# Designing a nanobody against a DUF5753 domain-containing protein

The starting design is a 125-residue nanobody set against a DUF5753 domain-containing protein from bacterium HR23. All structures and binding changes here come from computational modelling, not measurement. Numbering runs sequentially along each chain rather than by an antibody scheme.

Target: MGRDLDGFCRRLVKKGMAGKASPGRIALEFVDYFALSTYPHLMELHQVLREAGVGELRAERLPSGLRGLHFSYGPDGGDPTILYEQEQWTGAQEHSILHEAYEIIQERLALLVPGY

Starting design: DVQLVESGGGLVQPGGSLRLSCAASGRTVSNYPMGWFRQAPGKAREFVVAIFSDGITYDAVSLEGRFTISRDNAKNTVYLQINSLRPEDTAVYYCASWTPTPGHVSLTASSADYWGQGTLVTVSS

Predicted complex (target, then binder):
Amino acid sequence: MGRDLDGFCRRLVKKGMAGKASPGRIALEFVDYFALSTYPHLMELHQVLREAGVGELRAERLPSGLRGLHFSYGPDGGDPTILYEQEQWTGAQEHSILHEAYEIIQERLALLVPGY
Amino acid sequence: DVQLVESGGGLVQPGGSLRLSCAASGRTVSNYPMGWFRQAPGKAREFVVAIFSDGITYDAVSLEGRFTISRDNAKNTVYLQINSLRPEDTAVYYCASWTPTPGHVSLTASSADYWGQGTLVTVSS
């Protein structure tokens, strides 16, 4: 059974954490759910997030000073794409990826929890 | 207030081409990410393509490069060029605009701030 972002979001809802837990608590749940290192390396993030349902995850030069962006087909559509700025240090790249993953999680929680 | 008005939809044959327009007011199209979504009957709105203030574009990989976004800053208008039209491209096409937060942007339907009313494209043999 593969662990994916939708399953993670449903876990947060089941634990009463959606809209109530700090970003730090959510990050700890994320690390536990996906069996990540506490400070995951770039290759680990690529492997885990692609298995979790991120359809594309890649570095490239982004517009307008952006460090990250994501898009997908509609609110609950297909697999999201995460792009992160290639001209930043590896640690900053990892942070940008996690930021976009967090934003995707928040968007999905908003669909699952009325009034979120 | 921001208003986006699409035009240019219609009936086309497979293999044809069509250019859609999105005239904007209340927001300068060169200062914000602008994009196109489409919605076929019974399906969710899906991302087609976006253009950023510096002219960089992103398009849905599944559309195989058949959809090209451009803009005319003097007319405050964004265009969608659709080539090699297929019956599965039949949908209502929507123009959208986002307000990015510092350092990141979500190019999803749920994060778009403004929408047009849509223009219908029908592709039939």

The binder's CDR3 pairs backbone to backbone with the target's Arg67, Gly68 and His70, and reaches helical residues His99 and Glu107. CDR2 covers a largely hydrophobic patch formed by the target's Pro63, Leu66, Leu69 and Leu83, while the framework rests on its Phe71 and Tyr73.

## Candidate 1

Changing phenylalanine 52 to asparagine, isoleucine 56 to arginine and leucine 107 to isoleucine is predicted to reduce affinity sharply. No reliable bound arrangement emerges. In the starting design, binder Phe52 and Ile56 cover target Pro63, with Phe52 also touching Leu66 and Leu69, while binder Leu107 meets target Phe71. Polar replacements may suit the CDR2 patch poorly, but no edit is isolated.

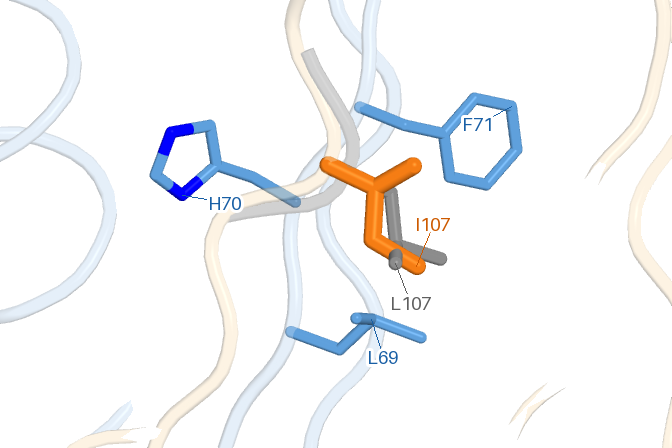
Leucine 107 to isoleucine near target Leu69, His70 and Phe71, with the old side chain gray, the new one orange and the target blue. Here and below, any dashes link polar atoms that lie close in one sampled model; the text counts only contacts that most of the models share.

## Candidate 2

In the model, proline 102 to arginine with serine 106 to leucine appears to impair binding severely. The binder's placement becomes uncertain. Its Pro102 only grazes target Arg67, whereas Ser106 hydrogen-bonds to target Glu107. Leucine is bulkier and nonpolar, and may fit badly beside that carboxylate.

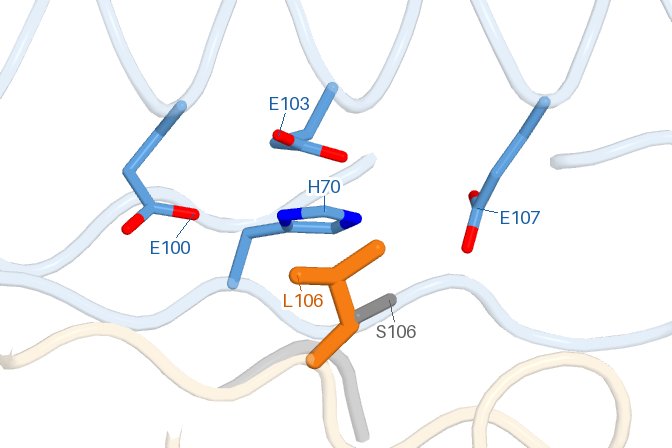
Serine 106 to leucine near target His70, Glu100, Glu103 and Glu107.

## Candidate 3

Grafting proline 100 to isoleucine onto the starting design leaves its predicted grip about the same. The CDR3 proline has no consistent contact, and isoleucine just brushes target Leu66, probably too lightly to matter. The edit is not kept.

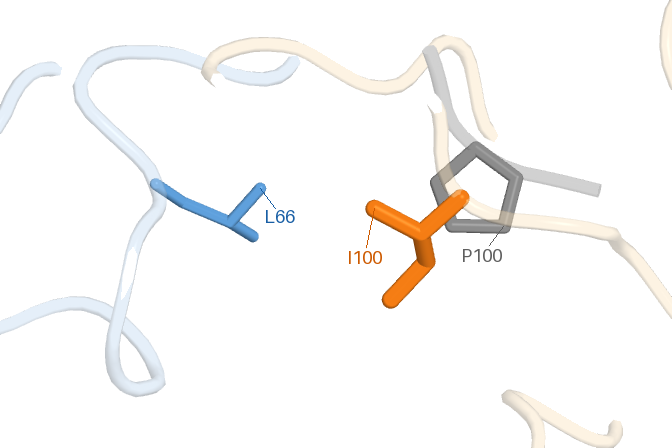
Proline 100 to isoleucine near target Leu66.

## Candidate 4

Valine 105 to phenylalanine is predicted to preserve affinity. Both CDR3 side chains lie against target Leu66 and Leu69, and the backbone bonds to target Gly68 and His70 survive, so the site seems to accept a larger hydrophobe. Binder Leu107 gains contact with target Leu69, while binder Ser106 loses its bond to target Glu107. The starting design stays.

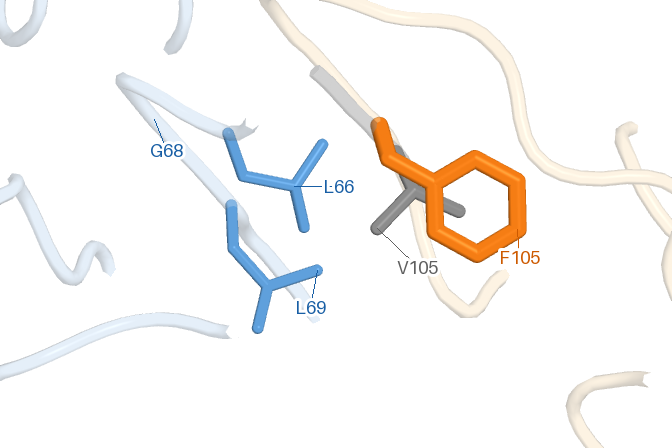
Valine 105 to phenylalanine near target Leu66, Gly68 and Leu69.

## Candidate 5

Tyrosine 58 to arginine with glycine 103 to alanine appears to impair modelled binding. The CDR2 tyrosine lies against target Pro63, Leu69 and Leu83. Arginine trades that for a salt bridge with target Glu60 and a hydrogen bond to the backbone of target Arg61. Binder Ala103 keeps glycine's backbone bonds and adds contact with target Arg67. The lost aromatic packing is the likelier cost, though the edits are not separated.

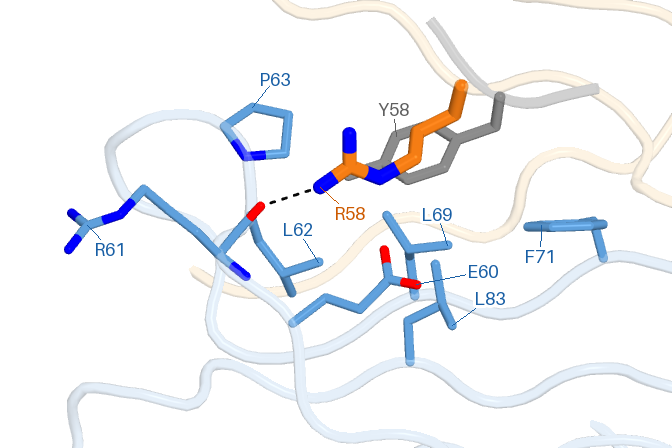
Tyrosine 58 to arginine near target Glu60, Arg61, Pro63, Leu69 and Leu83.

## Candidate 6

Grafting proline 102 to arginine onto the starting design improves its predicted grip. The binder's backbone here now hydrogen-bonds to target Arg67, perhaps because removing the proline ring frees CDR3 to settle differently. Binder Pro100 gains contact with target Leu66, while binder Val105 leaves target Leu69. This becomes the best design so far, and it points to Leu106 as the problem in candidate 2.

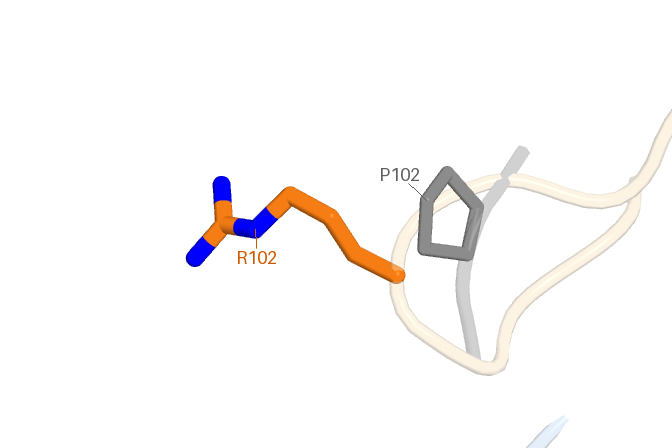
Proline 102 to arginine, with no target residue close enough to draw.

## Candidate 7

Compared with the best design so far, tyrosine 58 to lysine with leucine 107 to threonine is predicted to reduce affinity greatly. The model finds no dependable complex. Binder Tyr58 covers target Pro63, Leu69, Phe71 and Leu83, and binder Leu107 also rests on that phenylalanine. Both replacements are more polar, so either could undermine this hydrophobic cluster.

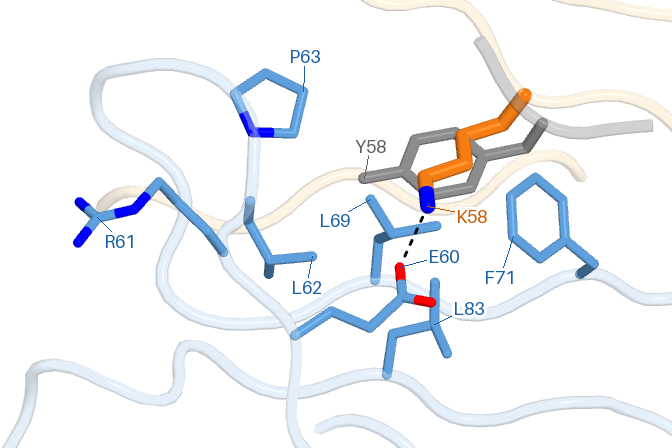
Tyrosine 58 to lysine near target Pro63, Leu69, Phe71 and Leu83.

## Candidate 8

Tyrosine 58 to glutamine with histidine 104 to tryptophan appears to impair modelled binding heavily. Again the binder finds no convincing position. Glutamine removes the ring from the hydrophobic patch. In CDR3, His104 sits against target Arg67, Ser96 and His99 and hydrogen-bonds to target Glu100, a polar niche that tryptophan may overfill. Either edit could be responsible.

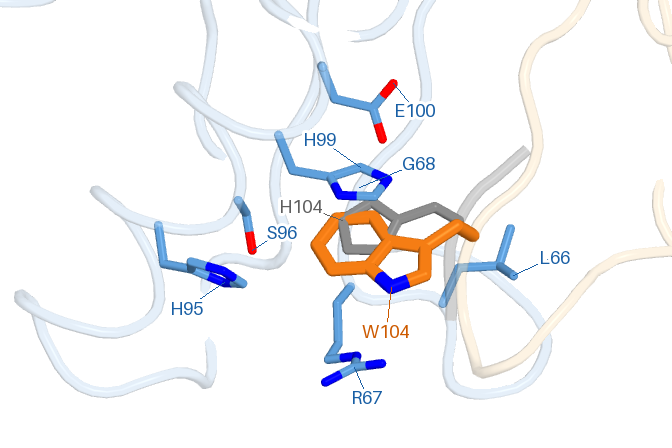
Histidine 104 to tryptophan near target Arg67, Ser96, His99 and Glu100.

## Candidate 9

Grafting tyrosine 58 to leucine, serine 106 to aspartate and serine 111 to alanine onto the best design so far greatly loosens its predicted grip. No trustworthy arrangement results. Leucine lacks the tyrosine's broad, flat face. Aspartate brings negative charge to where serine bonds with target Glu107, inviting repulsion. Binder Ser111 only skims that glutamate, making it the least obvious suspect.

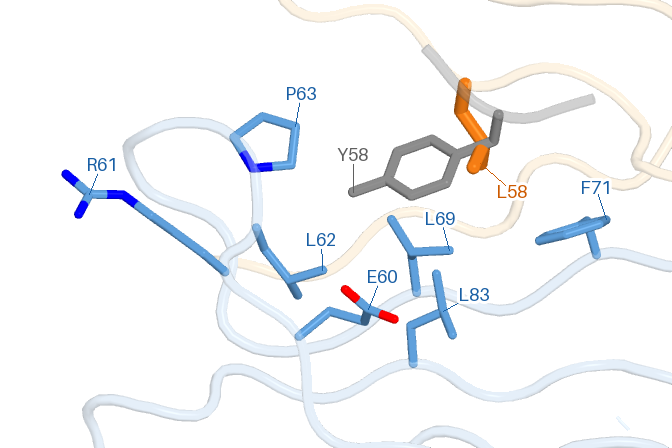
Tyrosine 58 to leucine near target Pro63, Leu69, Phe71 and Leu83.

## Candidate 10

Threonine 108 to serine with serine 111 to isoleucine is predicted to reduce affinity. Both original residues are marginal to the interface. The new Ser108 hydrogen-bonds to target Glu107, Ile111 leans against that glutamate, and binder Ser106 gains a bond to target His70. These added contacts do not explain the decline.

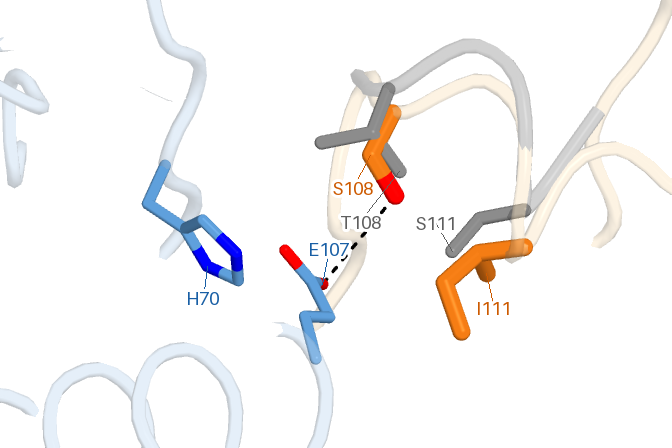
Threonine 108 to serine and serine 111 to isoleucine near target His70 and Glu107.

## Candidate 11

Proline 100 to isoleucine with glycine 103 to arginine appears to improve modelled binding. Binder Ile100 touches target Leu66, as the proline does. Binder Arg103 hydrogen-bonds to the backbone of target Gly65 and lies along target Arg67 despite their like charges. It keeps a backbone bond to that arginine, while binder Arg102 loses its own. Ile100 alone was neutral on the starting design, so Arg103 probably contributes. Both edits are carried forward.

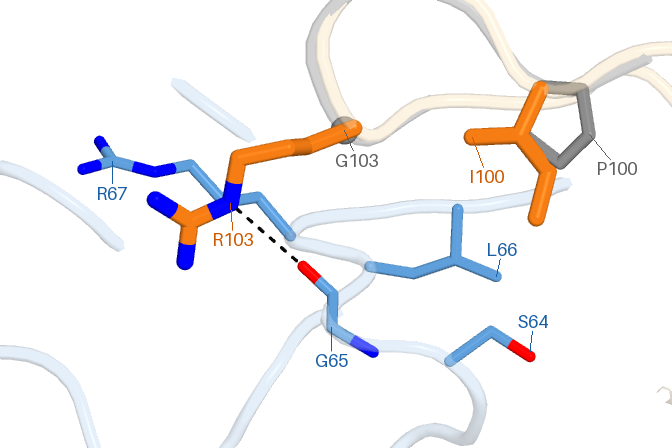
Glycine 103 to arginine and proline 100 to isoleucine near target Gly65, Leu66 and Arg67.

## Candidate 12

Grafting isoleucine 100 to valine and serine 106 to threonine onto the best design so far loosens its predicted grip markedly. The shorter valine scarcely reaches target Leu66. Threonine still touches target His70 but loses serine's bond to target Glu107, and binder Ser53 loses its bond to target Ser64. Branching at binder position 106 may be awkward, though the shares of the two edits are unknown.

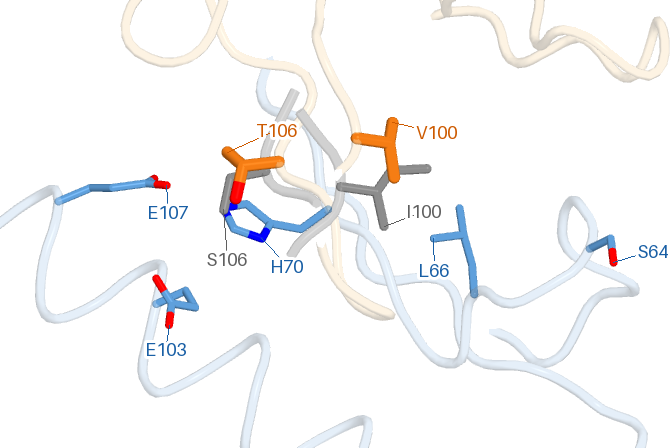
Serine 106 to threonine and isoleucine 100 to valine near target Leu66, His70 and Glu107.

## Candidate 13

Valine 105 to leucine is predicted to leave affinity much as it is. Leucine reaches target Leu69 as well as Leu66, keeping the backbone pairing, and CDR3 gains contact with target Gly68. Meanwhile CDR2 loses hydrogen bonds to target Ser64 and some contact with target Pro63, which may offset the gains. The edit is not kept.

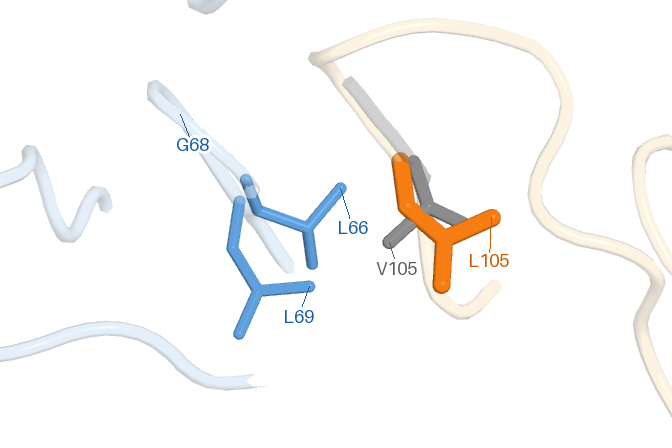
Valine 105 to leucine near target Leu66, Gly68 and Leu69.

## Candidate 14

Together, isoleucine 56 to serine, valine 105 to leucine and leucine 107 to isoleucine appear to improve modelled binding. Binder Ser56 largely withdraws from target Pro63, Leu105 spans target Leu66 and Leu69, and binder Phe52 shifts from the first of those leucines to the second. Binder Ile107 stays on target Phe71 and extends the backbone pairing from target His70 to Ser72, in keeping with isoleucine's preference for strands. Leu105 alone was neutral, so the gain seems to need at least one of the other edits. All three are kept.

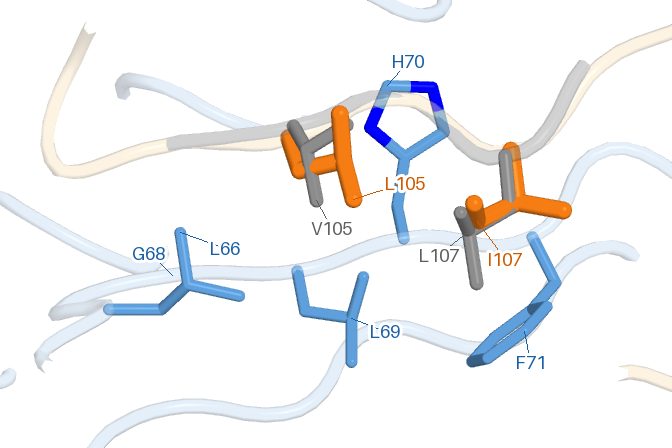
Valine 105 to leucine and leucine 107 to isoleucine near target Leu66, Leu69, His70 and Phe71.

## Candidate 15

Grafting tyrosine 58 to isoleucine and histidine 104 to tyrosine onto the best design so far substantially loosens its predicted grip. Binder Ile58 keeps target Phe71 and Leu83 but loses target Leu69 and the tyrosine's hydrogen bond to target Glu60. Binder Tyr104 occupies histidine's niche without bonding to target Glu100. Each original residue combines packing with a polar bond, and either loss could matter.

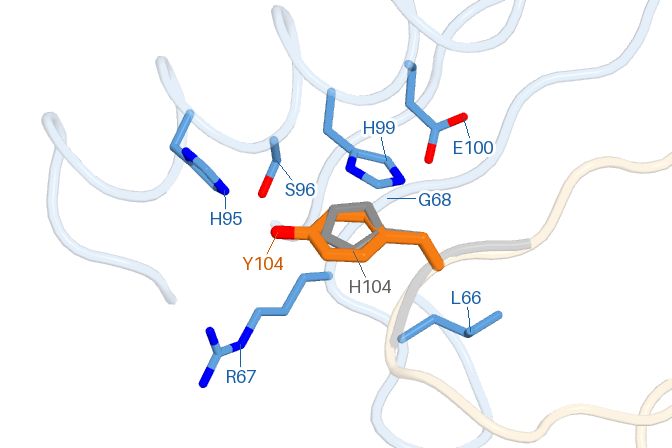
Histidine 104 to tyrosine near target Arg67, Ser96, His99 and Glu100.

## Final design

Candidate 14 is the best overall, with a confidently modelled interface and far better predicted binding than the start. It carries Ser56, Ile100, Arg102, Arg103, Leu105 and Ile107.

Final sequence: DVQLVESGGGLVQPGGSLRLSCAASGRTVSNYPMGWFRQAPGKAREFVVAIFSDGSTYDAVSLEGRFTISRDNAKNTVYLQINSLRPEDTAVYYCASWTITRRHLSITASSADYWGQGTLVTVSS

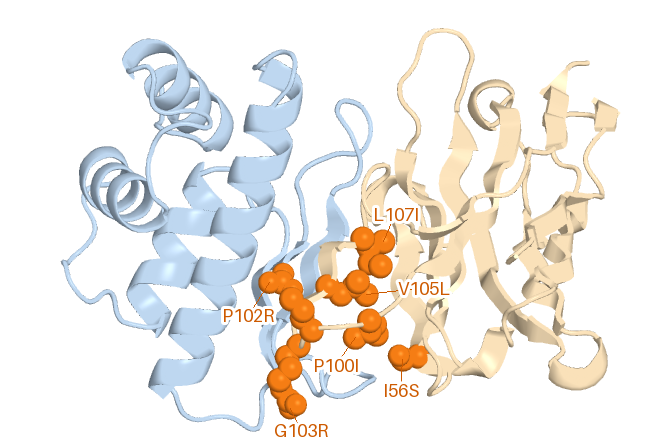
The final complex, with the target pale blue, the binder pale orange and the changed side chains as orange spheres.

## What this target wants

The predictions favor a CDR3 that pairs its backbone with the target from Arg67 to Ser72. Binder positions 105 and 107 suit hydrophobic side chains, facing target Leu66 and Leu69 and target Phe71 respectively. Arginine is preferred over proline at binder position 102, and probably over glycine at 103, where it reaches the backbone of target Gly65.

They also favor keeping binder Phe52 and Tyr58 over the hydrophobic patch, His104 beside target Glu100, and a small serine at 106. Every candidate replacing one of these is predicted to bind worse, though each carries other edits too. Ser106 may matter more for its size than for its bond to target Glu107, which candidate 4 loses without apparent cost. The changes to avoid are trading aromatic packing for polar contacts, enlarging binder residues 104 or 106, and placing negative charge beside the target's helical glutamates.